The target is a DUF4375 domain-containing protein from Gammaproteobacteria: MNQIPTEEDWIESPSGLIEDLDVLHAHDIFIGKSNAEMLPEYKGHVLMLSEDLYWMPKKPFQYYIFGFRDYVINGDFGFYERSDAASAFLELILIKLKKQPDYVLPVLPDLFKDIEYIANHQALYEADEDIYGNFKALWAEINEYSTDT

The starting design is a 68-residue minibinder: MKIKKVRFKFIRRATRRVRRKIRKLEQKNDDDDEEDRRRRIKAGKEKLRRFKKLRPKYVAYYEERLKQ

Here is the predicted structure of the unmutated complex.
Amino acid sequence: MNQIPTEEDWIESPSGLIEDLDVLHAHDIFIGKSNAEMLPEYKGHVLMLSEDLYWMPKKPFQYYIFGFRDYVINGDFGFYERSDAASAFLELILIKLKKQPDYVLPVLPDLFKDIEYIANHQALYEADEDIYGNFKALWAEINEYSTDT
Amino acid sequence: MKIKKVRFKFIRRATRRVRRKIRKLEQKNDDDDEEDRRRRIKAGKEKLRRFKKLRPKYVAYYEERLKQ
């Protein structure tokens, strides 16, 4: 978890190649970089990088999700990005819990306090409920997956 | 190889959200923050311009990778 994912961590195919173009895009952006090195890249690109995280293999996802968390919590946002950052982070966690829970459940205890903070500060993120929906509702769904396991 | 629609779907959703934020700012009558309101509207329009460029950028990226 504290080590930058290696080339081997990105390979899911017996061929030894990254065959999915969406996985390849995420690999090309993140390979060889720490969460600290990626942090400046989020400003202006949060939605693109959130999509890259969605496509990552398990081990890169489990490392880089903490970098995304750091961006959402630390708050050096580009224009209009705070709402997208917070919304995309919560939605990414929830969709992964629904479709690939083994990606998230091992790291969820280390993210839980930050997820709770984000969900309970929707106004701070300027995520108008009529545009972004209700963050506490997303949090309630996330809690159902964490408490039922 | 067909480019996956997931990436283009988020572009449309993000564009819609920015347009709604701009509309809400244009409807405000609070003069205390007029310069900030103008700056936010200008930034939103620039973000919409950047979103228009994302689809061709992804297409070009995938076309180049498919050659390899």

The site is a broad, acidic surface, and the binder lies across it with two helices. At one end, target residues L21, L24 and H25 sit among the carboxylates of D20, D22 and D28. The middle offers L47, M48 and W55 beside E51 and D52. At the other end, the target's F79, Y80, I131 and Y132 form a largely aromatic patch bordered by D84, E91, E126, D128 and D130.

All structures and binding outcomes here come from computation, and none has been measured. Each variant is made from and compared with the baseline, the best design up to that point.

The first mutation is A14L, in the binder's first helix, where alanine only grazes target L47. The variant is predicted to bind more weakly. It cannot be placed on the target with confidence, so there are no new contacts to interpret, although leucine may simply need more room than this position offers.

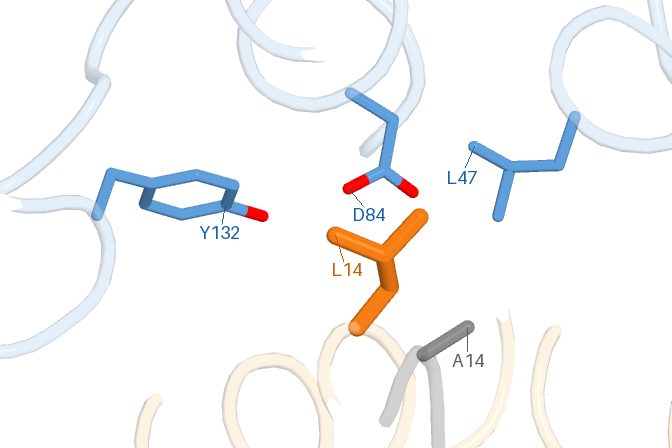
A14L overlaid on the baseline pose near target L47, D84 and Y132, with the old side chain in gray, the new one in orange and target residues in blue. Throughout, dashed lines are the polar contacts of just the one model drawn; the text follows the consensus of the predictions, so the two can differ.

In the second helix, R40Y replaces an arginine that forms a salt bridge with target E126 and a backbone hydrogen bond to Y80. Predicted binding is reduced. The tyrosine rests against target F79 and Y80, but that packing apparently does not repay the loss of the polar contacts.

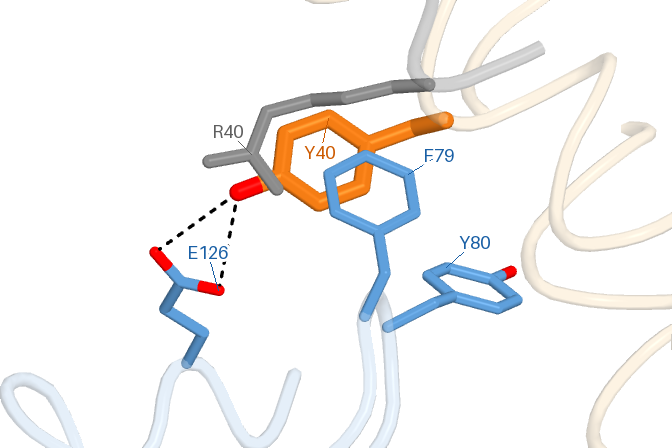
R40Y beside target F79, Y80 and E126.

Further along that helix, K47Y changes a lysine lying against target Y80. This variant is predicted to bind more tightly and becomes the baseline. The tyrosine contacts target Y80, E81 and D84, and hydrogen-bonds to D84. A broad ring tipped with a hydroxyl probably suits a spot where aromatic and acidic groups sit together.

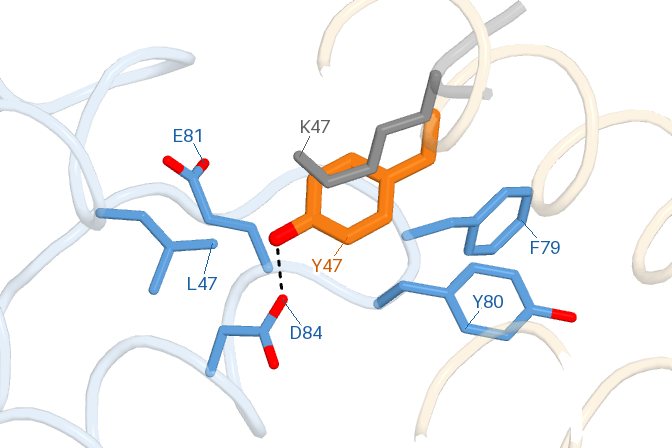
K47Y among target L47, F79, Y80, E81 and D84.

R7K alters a first-helix arginine that pairs with target D22 and D52, hydrogen-bonds to the D22 backbone and touches H25 and E51. Predicted binding is essentially unchanged, and the baseline keeps R7. Lysine retains only the D52 salt bridge, which suggests that a positive charge supplies much of what this position needs.

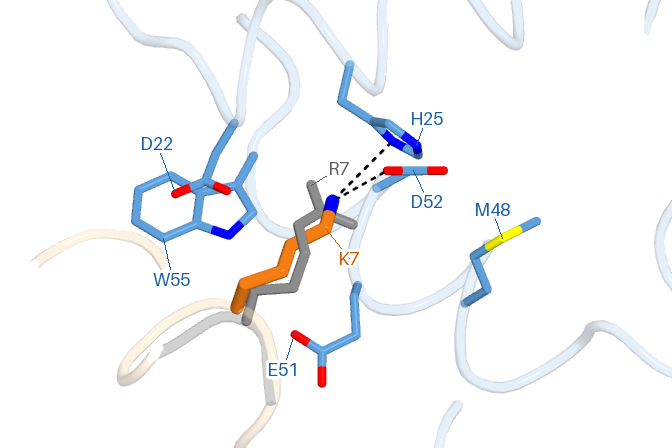
R7K with target D22, H25, E51 and D52.

K21Y, also in the first helix, replaces a lysine that lies along target Y80, I131 and Y132 and hydrogen-bonds to S83 and the E126 backbone. The variant underperforms in silico. Tyrosine still meets Y80 and I131 but makes neither hydrogen bond. The flexible lysine likely reaches polar partners that a rigid ring cannot.

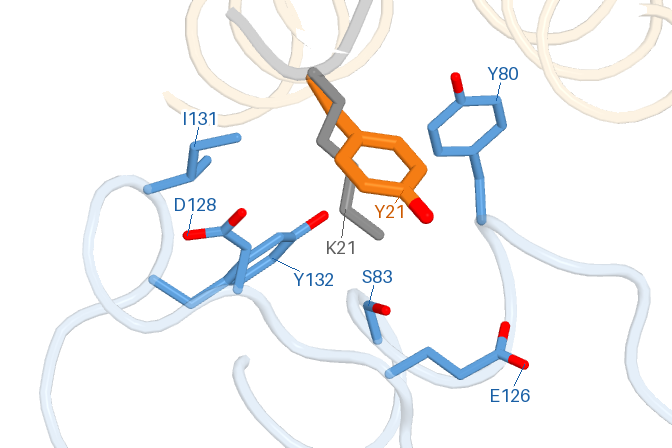
K21Y near target Y80, S83, E126, I131 and Y132.

Near the end of the second helix, Y61W enlarges a ring that touches target H25 and hydrogen-bonds to D28. Predicted binding is improved, so W61 joins Y47 in the baseline. Tryptophan preserves those contacts while spreading onto target L21 and L24. The likely benefit is more covered hydrophobic surface, with a hydrogen-bond donor still available for D28.

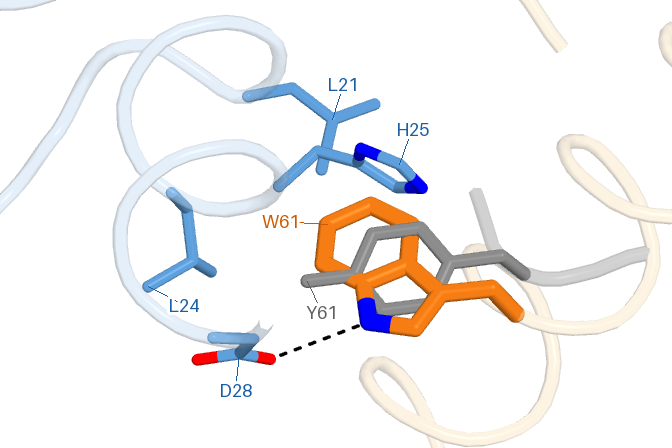
Y61W against target L21, L24, H25 and D28.

R17L changes a first-helix arginine that forms a salt bridge with target E91, hydrogen-bonds to S87 and the I131 backbone, and leans on I131 and Y132. The mutation is expected to hurt badly. Leucine keeps only the Y132 contact, the binder shifts, and its R7 loses the salt bridge to target D52. The arginine's polar network may therefore help position the whole helix.

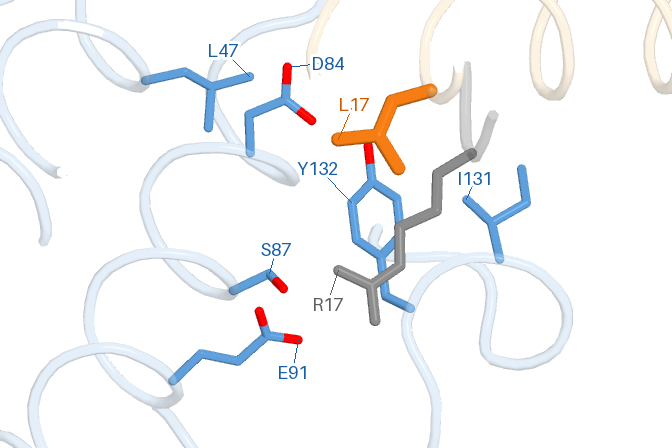
R17L with target S87, E91, I131 and Y132.

Y47K restores the original lysine in place of the tyrosine that contacts target Y80, E81 and D84. Predicted binding is sharply reduced. Lysine touches Y80 and even forms a salt bridge with D84, but an opposite charge seems a poor substitute for the ring's wider packing.

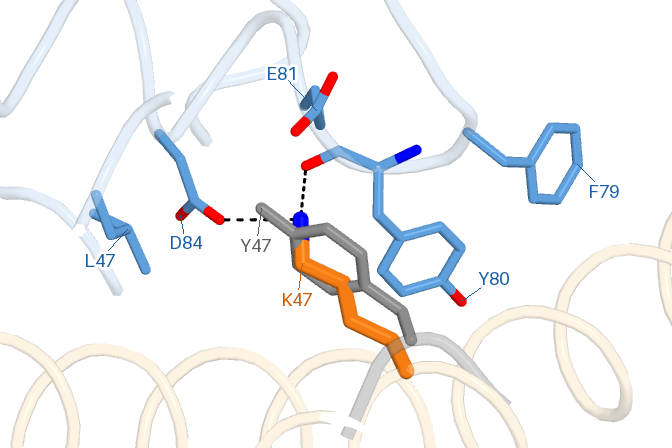
Y47K beside target Y80, E81 and D84.

One turn away, A43V adds bulk to a binder alanine that just brushes target Y80. The variant is predicted to bind much more weakly. Valine gains contact with target F79 and Y80, yet the binder's F8 leaves target M48, and the backbones of F8 and K9 lose their hydrogen bonds to target E51. A branched side chain may change how the helices sit, and valine also favors helix less than alanine does.

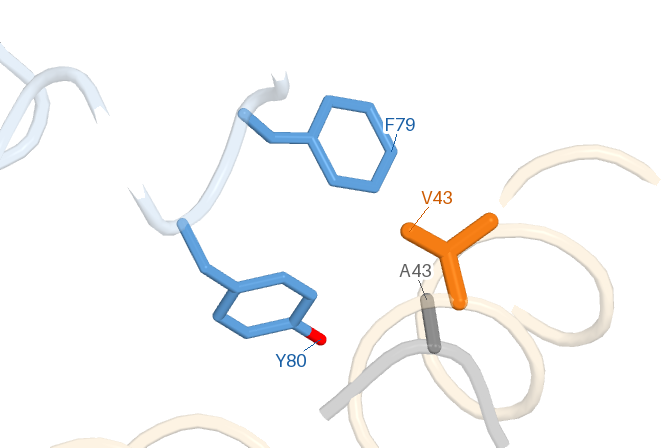
A43V next to target F79 and Y80.

R17Y and Y58K come as a pair. The arginine engages target S87, E91, I131 and Y132, while Y58, in the binder's second helix, hydrogen-bonds to target D22 and touches H25. Together they underperform by a wide margin in silico. No reliable bound arrangement emerges. Losing the arginine's network is a plausible cause, but the two mutations cannot be separated here.

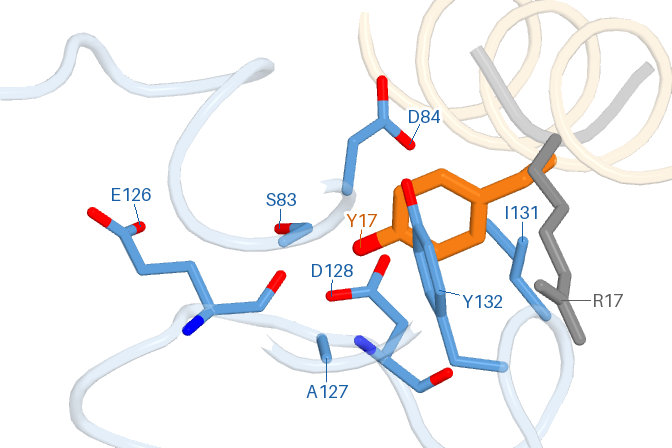
R17Y overlaid on the baseline pose near target S83, D84, E126, I131 and Y132.

The next variant combines F8M and R20F in the first helix. F8 rests on target M48 and bonds through its backbone to E51, while R20 contacts target I131 and hydrogen-bonds to the D130 backbone. Predicted binding is greatly reduced. The binder's placement is too uncertain to show why, or which mutation matters more.

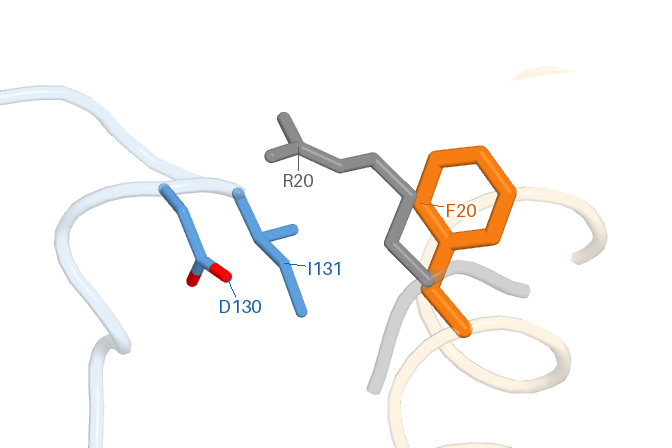
R20F with target D130 and I131.

Y47V puts a short, branched side chain where the binder's tyrosine spans target Y80, E81 and D84. This mutation is expected to hurt. Valine touches target F79 instead and cannot hydrogen-bond to D84 through its side chain. Taken with the lysine result, this suggests that the position benefits from packing and a polar tip together.

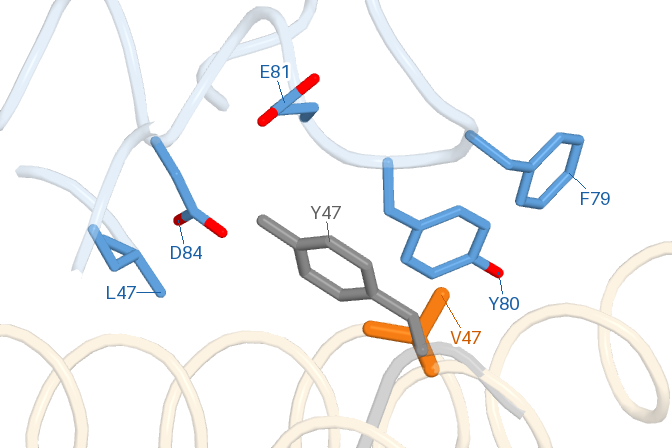
Y47V near target F79, Y80, E81 and D84.

R17L paired with Y47W changes both the arginine that bonds to target S87 and E91 and the tyrosine that bonds to target D84. The variant is predicted to bind far more weakly. The binder moves, leaving leucine against target Y132 and tryptophan against F79, with those polar links gone. Since R17L alone causes a large predicted loss, this says little about tryptophan itself.

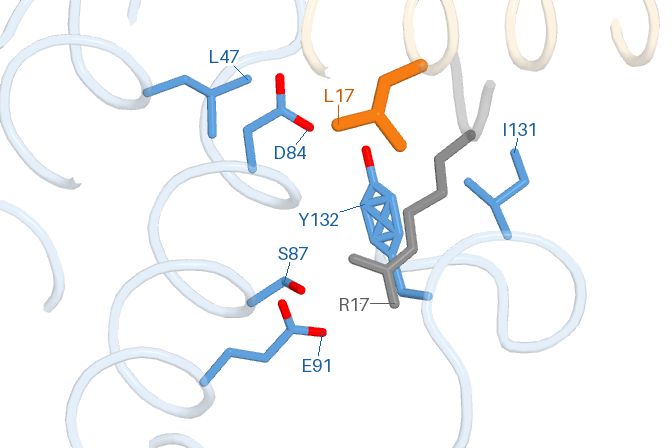
R17L in the paired variant, with target D84, S87, E91, I131 and Y132.

R40L and Y58H both fall in the second helix. R40 contacts target F79, Y80 and E126, and Y58 contacts target D22 and H25. In silico, the pair underperforms severely. Leucine keeps only the backbone hydrogen bond to Y80, and histidine settles against target M48. The missing E126 salt bridge echoes R40Y, although either mutation could be responsible.

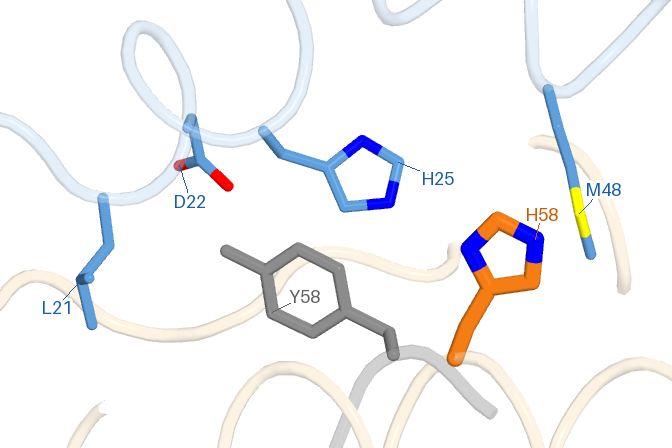
Y58H among target L21, D22, H25 and M48.

In the binder's opening loop, K4V replaces a lysine that forms a salt bridge with target D20 and lies against W55. Predicted binding is reduced. Valine makes only glancing contact with target D22, probably because it has neither the reach nor the charge for this acidic edge.

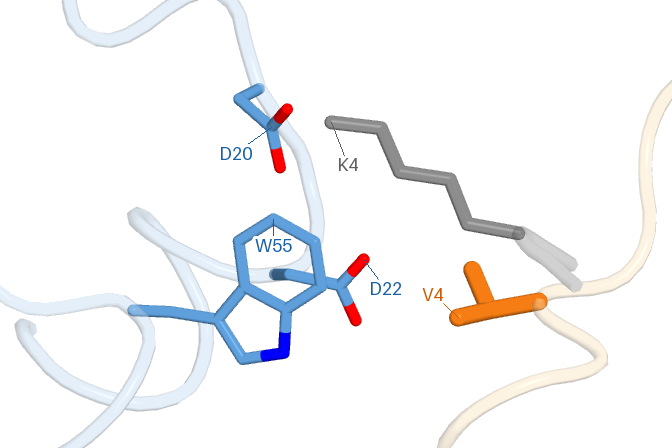
K4V beside target D20, D22 and W55.

F51W enlarges a second-helix phenylalanine that sits on target L47. The variant is predicted to bind more weakly. Tryptophan finds no partner beyond L47, while the binder's V6 and F8 lose their contacts with target W55 and M48, respectively. The extra bulk may nudge the neighboring helix out of place.

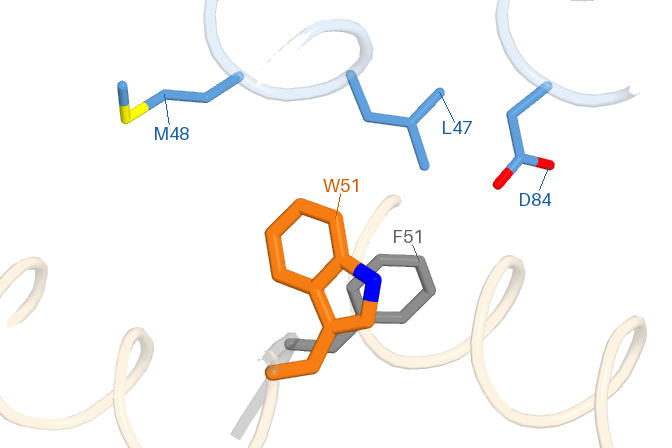
F51W with target L47, M48 and D84.

R13F and L54D change one residue in each helix: an arginine paired with target E91 and a leucine at the fringe of target M48. The combination is expected to hurt greatly. There is no dependable model of this complex. Removing a salt bridge and adding negative charge near an acidic surface could both contribute, but neither is tested alone.

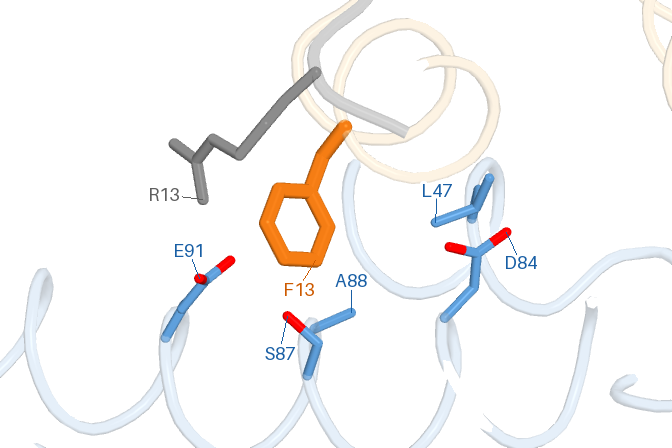
R13F overlaid on the baseline pose near target L47, D84, S87, A88 and E91.

V6S and R50Q replace a first-helix valine resting on target W55 and a second-helix arginine that skims target G44. This variant outperforms the baseline in silico, and both mutations are kept. Neither new side chain holds a consistent contact with the target. Elsewhere, binder M1 gains contact with target D20 and L21, and binder I3 with L21, while the backbone of binder residues 8 to 10 loses its hydrogen bonds to target E51. The opening loop may settle more favorably, but the contacts give no direct explanation, and neither mutation can take the credit alone.

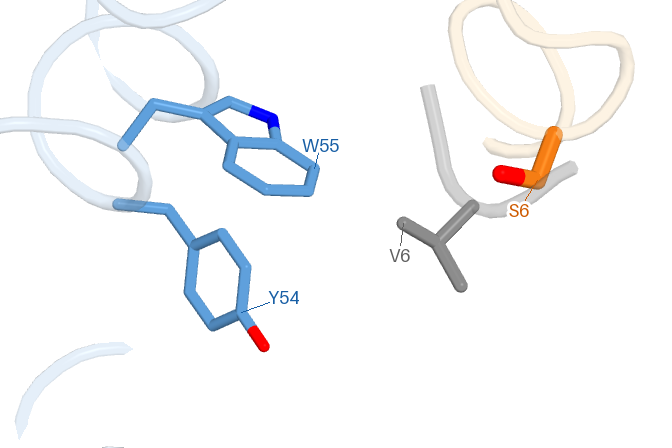
V6S near target Y54 and W55.

The best design overall carries V6S, K47Y, R50Q and Y61W. Its interface is modelled with confidence, and it is predicted to bind far more tightly than the start: MKIKKSRFKFIRRATRRVRRKIRKLEQKNDDDDEEDRRRRIKAGKEYLRQFKKLRPKYVAWYEERLKQ

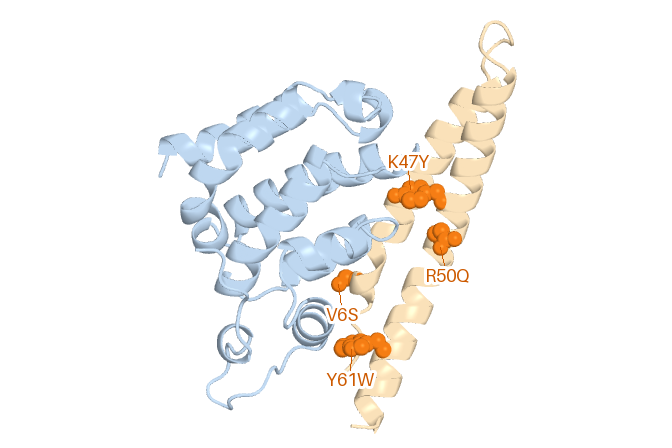
The whole final complex, with the target in pale blue, the binder in pale orange and the side chains that differ from the start as orange spheres.

For this target, the predictions favor long, positively charged side chains that reach specific polar partners. Binder R17, beside target E91, I131 and Y132, has the strongest support. The results also favor keeping binder K21 near target S83 and the E126 backbone, R40 near target E126, and K4 near target D20. Binder position 7 accepts either arginine or lysine. The binder's R13, R20 and Y58 also make polar contacts, but they change only in pairs, so their individual importance is uncertain.

Aromatic side chains are favored where they can both pack and hydrogen-bond: tyrosine at binder position 47, against target Y80 and D84, and tryptophan at 61, across target L21, L24, H25 and D28. Neutral polar residues at binder positions 6 and 50 are favored as a pair. The predictions argue against adding bulk at the binder's A14, A43 or F51, and against trading its well-placed lysines and arginines for hydrophobic or aromatic residues, even when the replacement still touches the target.